User: A phenylalanine on one strand of the bacterial UPF0102 protein JGI4_01803 meets both a helix and a strand of this 75-residue minibinder. How do the two proteins fit together?

Target: MKENKGKLGEDIAVKFLVDKGYKILKRNYRYGHGEIDIIAMDRDVLVFVEVKMRFSDKFGAPEDSVTTAKRKQLKKIASAFLETHDVKFSECRFDFIGVMFKDRKFQINHIENAFQ

Starting binder: MTLKEYIKSFLEIAKKVLRFISEELGEPIEIISIEKKVNIDKKEGKVTITLNVKTTNGVYEFTAIIPLSSVEPDQ

In silico complex, binder last:
């Protein structure tokens, strides 16, 4: 049940990005003890995306920001990706996609440049 | 993507979510009607797409919040 909800949330985020014209390069890219949920191209911009999903009456909305520790971890993983992949890009950024469902209300919120 | 294309894409997402909910509840959910609303907040640089979906199991609200910068003009 919770695994299905997490996969649904990521699948929704991928469809949302693909329909916007993004090209998905990797999903669940792992380095060390962490991972980046989605790595994609928005035209010539390389985008690292964190997805947070909530499907429950018992939980609040997904957080719109990423902790300082998580930001450092994501930057390290992104650096590892760049060292091992030959991808041409003009710039890169970190995005956040929040997905929530509660009380017959569904929301998806895409925040570009969520942190630096 | 144009705004019209975003709305169409988001409706497909809404249908996928309703199918998931139908399976979780163990009861069929059929769409009766759909009301679509768009709000453009130029100050915050956001576009909000809202689908109010009346179903056999009640009314569902689906909201997508996207950057205004990601919306292409219609042709």
């Amino acid at each position: 049940m919770k695994e299905n909800k997490g996969k649904l949330g990521e699948d929704i985020a991928v469809k949302f990005l693909v329909d916007k014209g993004y090209k998905i390069l990797k999903r669940n890219y792992r380095y060390g003890h962490g991972e980046i949920d989605i790595i994609a191209m928005d035209r010539d911009v390389l985008v690292f995306v964190e997805v947070k999903m909530r499907f429950s009456d018992k939980f609040g909305a997904p957080e719109d920001s990423v902790t300082t520790a998580k930001r450092k971890q994501l930057k390290k993983i992104a650096s590892a990706f760049l060292e091992t992949h030959d991808v041409k890009f003009s710039e890169c950024r970190f995005d956040f996609i929040g997905v929530m469902f509660k009380d017959r209300k569904f929301q998806i919120n895409h925040i570009e440049n969520a942190f630096q | 993507m144009t705004l019209k294309e975003y709305i169409k894409s988001f409706l497909e997402i809404a249908k996928k979510v309703l199918r998931f909910i139908s399976e979780e509840l163990g009861e069929p959910i059929e769409i009766i009607s759909i009301e679509k609303k768009v709000n453009i907040d130029k100050k915050e640089g956001k576009v909000t797409i809202t689908l109010n979906v009346k179903t056999t199991n009640g009314v569902y609200e689906f909201t997508a919040i996207i950057p205004l910068s990601s919306v292409e003009p219609d042709q």

Reply: That is target Phe106. The binder's third strand pairs with the target backbone from Arg104 to His110, while its first helix lies against Phe106 and the target's helical face. All structures and binding effects here are computed, not measured, and may be mistaken.

User: The first step is F20W. Binder Phe20, in the first helix, rests against target Asn4, Lys5 and Leu8. Is it correct to say this variant outperforms the start?

Reply: No, predicted performance is on par. Tryptophan trades target Asn4 for Phe55 and Phe101 with no evident benefit, so the start remains the current lead.

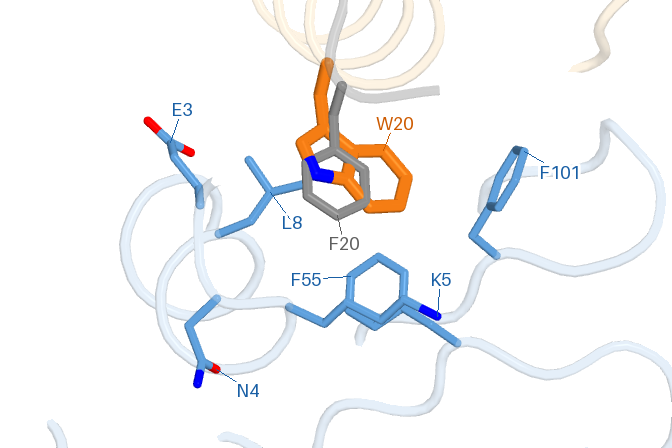
F20W near target Asn4, Lys5, Leu8, Phe55 and Phe101, with the old side chain gray, the new orange and target residues blue. These views use one predicted model apiece and draw its polar contacts as dashes; the discussion ignores those that don't recur across predictions.

User: Next door, binder Ile21 touches target Phe101. Could I21L give a tighter hold?

Reply: No, the modelled hold stays similar. Leucine offers the same ring a comparable hydrophobic surface, and the mutation is not kept.

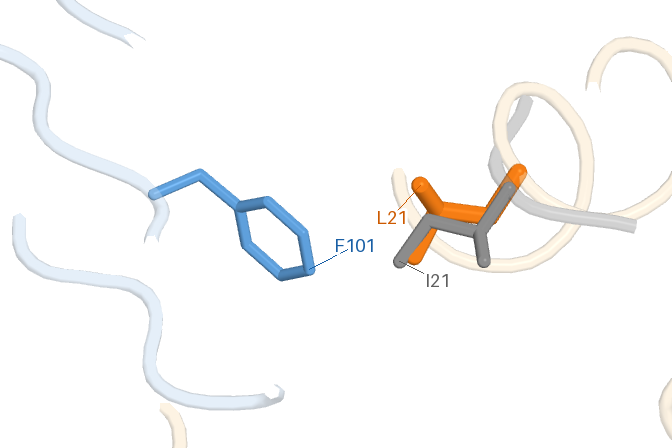
I21L beside target Phe101.

User: Binder Ile66, in the third strand, contacts target Phe16. Would binding be better or worse after I66V?

Reply: Better, by prediction, and this becomes the current lead. Valine still meets target Phe16. The smaller branched side chain may fit more comfortably, though the contacts don't explain the gain.

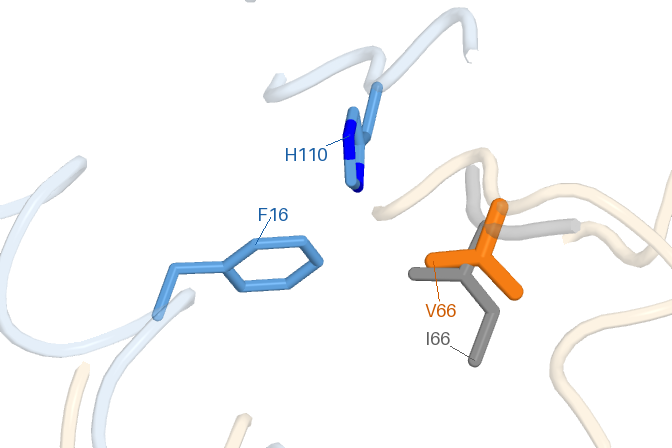
I66V with target Phe16 and His110.

User: Binder Thr63 makes backbone hydrogen bonds with target Phe106 and Ile108 and leans on Gln107. Does T63I improve or worsen binding?

Reply: Neither; the prediction looks neutral, so threonine stays. Isoleucine keeps those interactions and adds target Lys105, suggesting the backbone pairing matters more than extra side-chain contact.

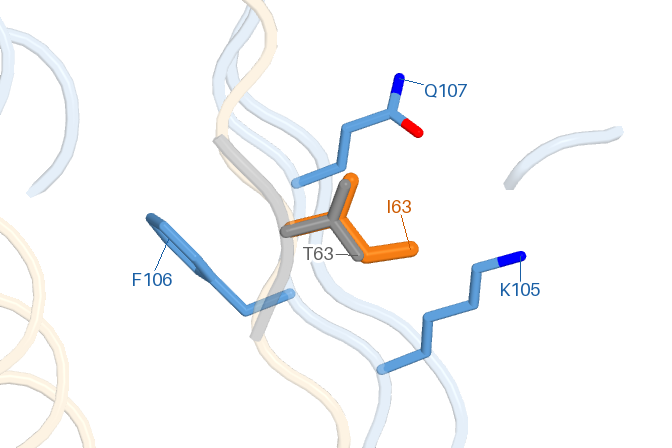
T63I with target Lys105, Phe106 and Gln107.

User: In the same strand, binder Glu61 pairs with the backbone of target Arg104 and Phe106. Evaluate E61V against the current lead.

Reply: It probably matches the lead in predicted binding and is set aside. Valine preserves both backbone links, which need no particular side-chain charge.

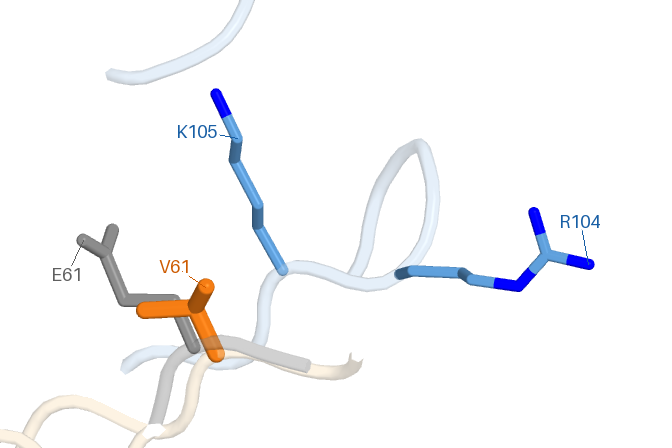
E61V beside target Arg104 and Lys105.

User: Binder strand residues Phe62 and Pro67 touch target Phe106 and Glu112, respectively. What's the likely effect of F62I with P67A?

Reply: A predicted loss in binding, so neither is kept. Ile62 still reaches target Phe106, but binder Phe10 and Ile13 lose it, and Ala67 only grazes target His110. Either losing the aromatic ring or losing proline's rigidity could be responsible.

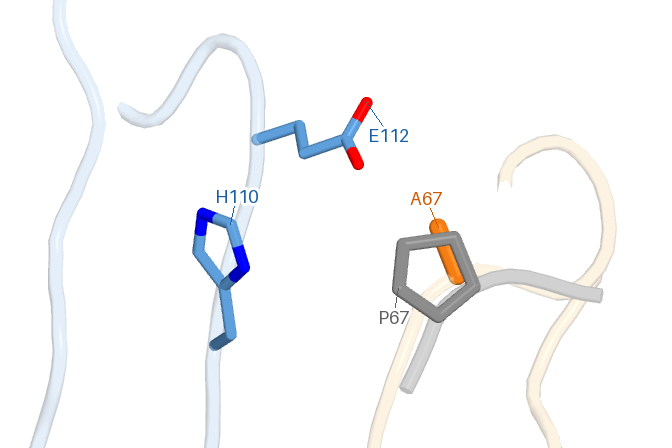
P67A with target His110 and Glu112.

User: Binder Ile65 pairs with the backbone of target Ile108 and His110 and contacts Gln107 and Asn109; binder Pro67 meets target Glu112. Does I65L with P67V outperform the current lead?

Reply: No, it is predicted to underperform and is dropped. Leu65 loses its backbone bonds and Val67 has no stable partner. Binder Thr63 and Val66 lose their packing against target Gln107 and Phe16, although binder Phe20 gains target Phe55. This end of the strand seems to loosen, through either mutation or both.

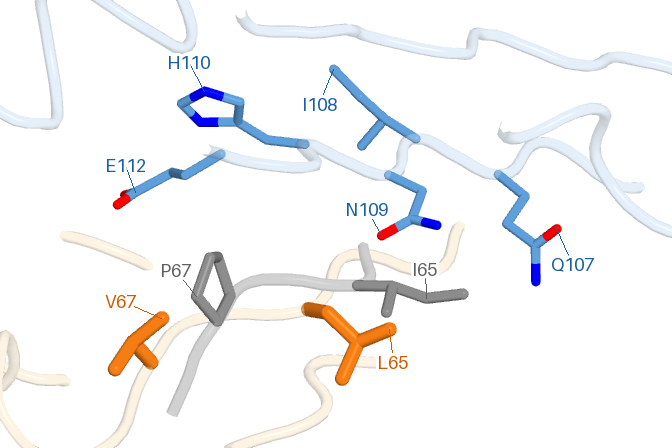
I65L and P67V with target Gln107, Ile108, Asn109, His110 and Glu112.

User: In the helix, binder Tyr6 lies against target Lys20 and hydrogen-bonds to it. Could Y6F tighten the hold?

Reply: No, the expected hold is similar, so tyrosine stays. Without the hydroxyl, the ring gives up target Lys20 and meets Phe16, perhaps an even exchange.

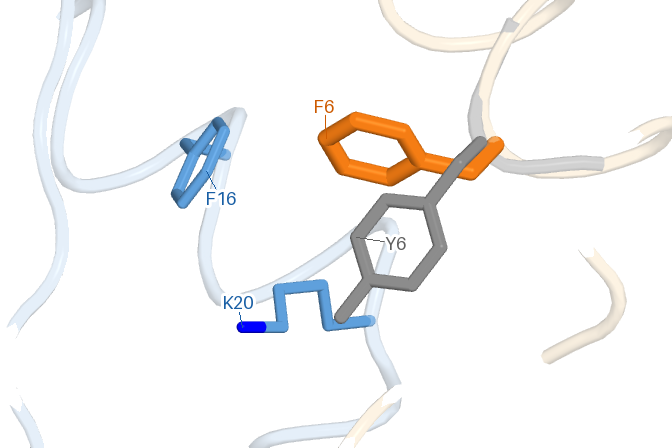
Y6F with target Phe16 and Lys20.

User: Binder Ile21 contacts target Phe101, while binder Ala64, in the strand, just brushes target Phe16 and Ile108. Is binding better or worse after I21T with A64L?

Reply: Better, as modelled, and both join I66V in the current lead. Leu64 settles against target Phe16 and Ile108, while Thr21 hardly reaches Phe101. Binder Tyr6, Ile13 and Val17 gain target Phe16, Ile108 and Phe101, respectively. Leucine plausibly fills a hydrophobic gap, but this step cannot divide the credit.

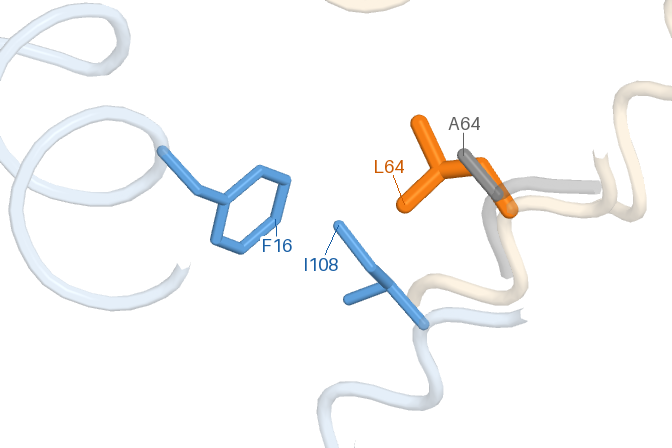
A64L with target Phe16 and Ile108.

User: With binder Leu64 now against target Phe16 and Ile108, can you tell me whether L64G improves or worsens binding?

Reply: It worsens predicted binding, so leucine stays. Glycine retains only a glancing contact with target Ile108. Binder Tyr6, Ile13 and Lys16 also lose target Phe16, Ile108 and Lys15, respectively. Bulk here appears to support the helix's packing too, and glycine may make the strand floppier.

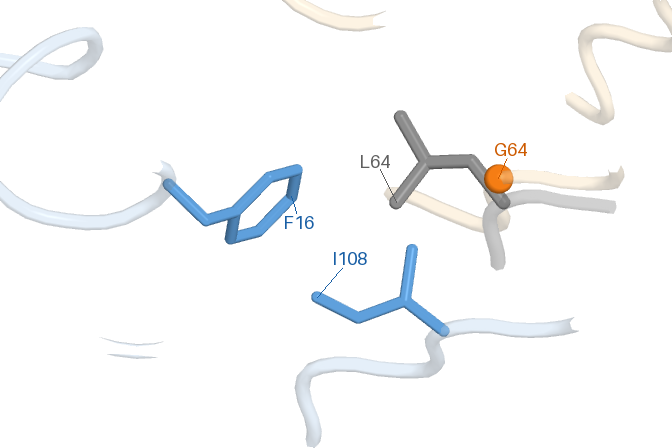
L64G with target Phe16 and Ile108.

User: Binder loop residue Asn57 has a backbone hydrogen bond to target Arg104; binder Thr63 pairs with target Phe106 and Ile108 and touches Gln107. How does N57D with T63I compare with the current lead?

Reply: It is expected to match the lead, and neither mutation is carried forward. Those contacts persist, and Asp57 adds a salt bridge to target Arg104. The cost of stripping water from the charges may offset their attraction.

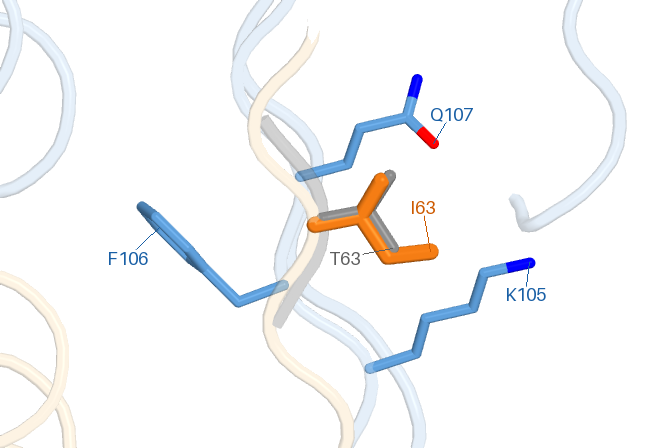
T63I alongside target Lys105, Phe106 and Gln107.

User: Binder Lys16, in the helix, lies against target Lys15. What's the likely effect of K16Y?

Reply: No real change is predicted, so lysine remains. Tyrosine reaches target Leu8 and Ile12, but binder Ile13 loses that same isoleucine, so packing may simply be redistributed.

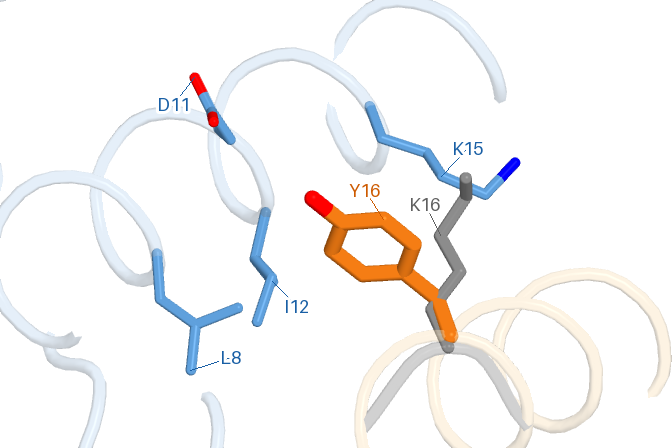
K16Y with target Leu8, Asp11, Ile12 and Lys15.

User: Binder Phe20 covers target Asn4, Lys5 and Leu8, and binder Phe62 meets target Phe106. Is it correct that F20L with F62D outperforms the current lead?

Reply: No, it is predicted to underperform by a wide margin and is discarded. No reliable binding arrangement emerges, so there are no contacts to interpret. Placing a charge beside target Phe106 is a plausible cause, but the effect of F20L cannot be separated out.

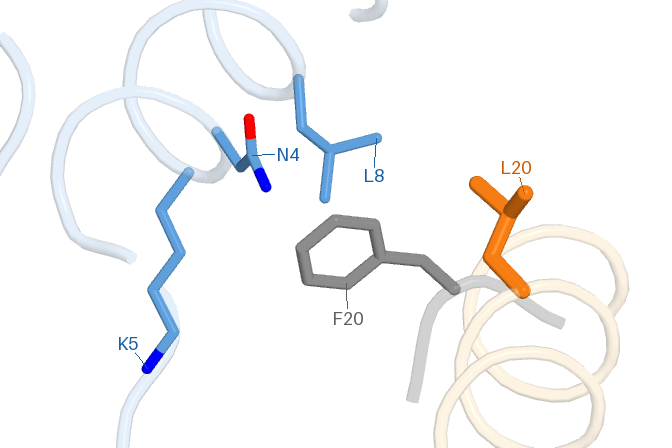
F20L near target Asn4, Lys5 and Leu8, with the variant laid onto the earlier design's pose.

User: Back to binder Leu64, against target Phe16 and Ile108. Could L64R give a tighter hold?

Reply: No, the computed hold is far looser, and leucine stays. Arginine keeps both neighbours and forms a salt bridge with target Asp19. However, binder Met1 loses target Lys20, and binder Tyr6 loses target Phe16 and its hydrogen bond to Lys20. The bridge probably cannot repay the cost of crowding a long, charged side chain into a hydrophobic spot.

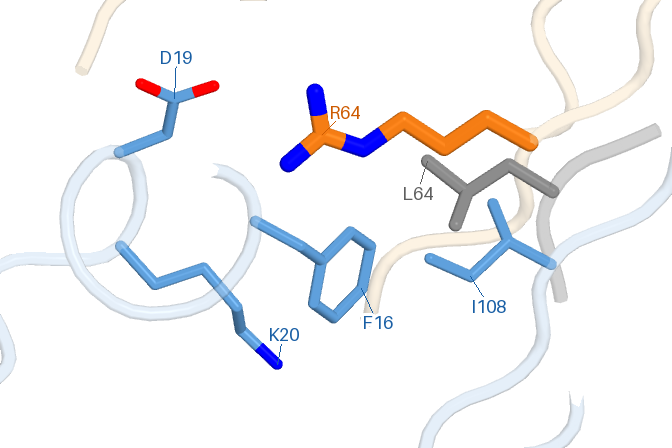
L64R with target Phe16, Asp19, Lys20 and Ile108.

User: Binder Ile13, in the helix, touches target Ile12, Lys15, Phe16, Phe106 and Ile108. Would binding be better or worse after I13L?

Reply: Worse, according to the prediction, so isoleucine is retained. Leucine keeps only target Ile12 and Lys15, while binder Ser9 and Phe20 lose packing against target Asp19 and Lys5. The two side chains are isomers, so the position of the branch seems to matter.

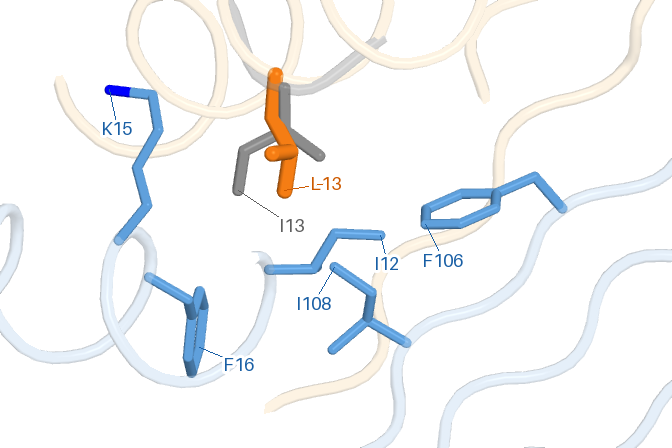
I13L with target Ile12, Lys15, Phe16, Phe106 and Ile108.

User: Binder Phe20 still rests on target Asn4, Lys5 and Leu8. Evaluate F20W on the current lead.

Reply: Its predicted binding probably matches the lead's, so it is not kept. Tryptophan holds those contacts and adds target Phe101, suggesting room for a larger ring but little reward.

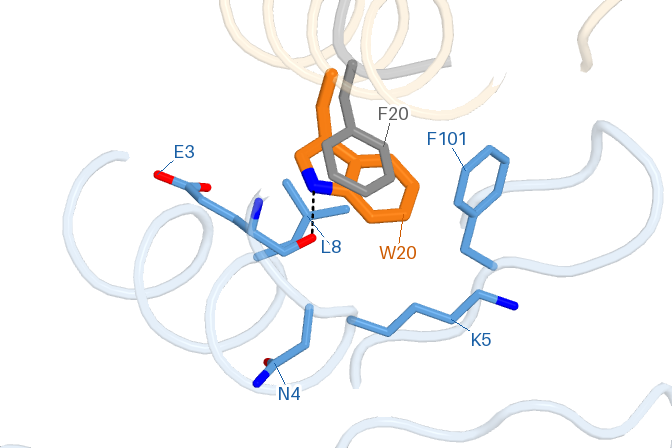
F20W with target Asn4, Lys5, Leu8 and Phe101.

User: Which design is best overall?

Reply: The one carrying I21T, A64L and I66V, which is predicted to bind far better than the start.

Final binder: MTLKEYIKSFLEIAKKVLRFTSEELGEPIEIISIEKKVNIDKKEGKVTITLNVKTTNGVYEFTLIVPLSSVEPDQ

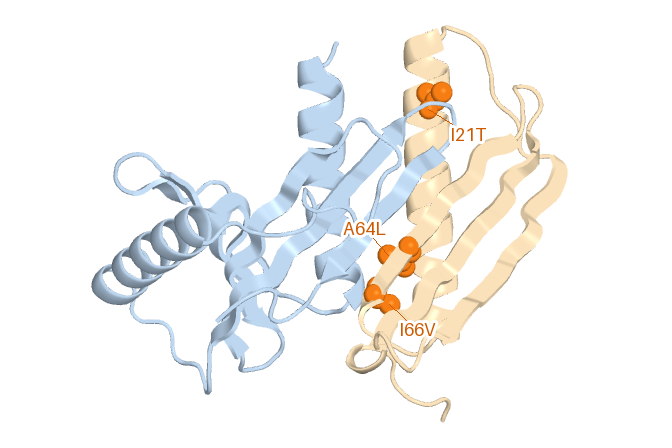
The final complex, with the target pale blue, the binder pale orange and the side chains changed by I21T, A64L and I66V as orange spheres.

User: What does this target want from a binder?

Reply: The predictions favor a strand paired through binder positions 61, 63 and 65, beside closely fitted hydrophobic side chains around target Phe16, Phe106 and Ile108. On the binder, that means isoleucine at 13, leucine at 64 and valine at 66. Keeping Phe62, Ile65 and Pro67 looks prudent, though that evidence comes from paired mutations, as does the case for Thr21.

Binder positions 6, 16, 57, 61 and 63 tolerate the substitutions tried, and 20 accepts either phenylalanine or tryptophan, but extra contacts there bring no predicted gain. The predictions argue against emptying position 64, putting charge into the hydrophobic patch or disturbing the strand pairing.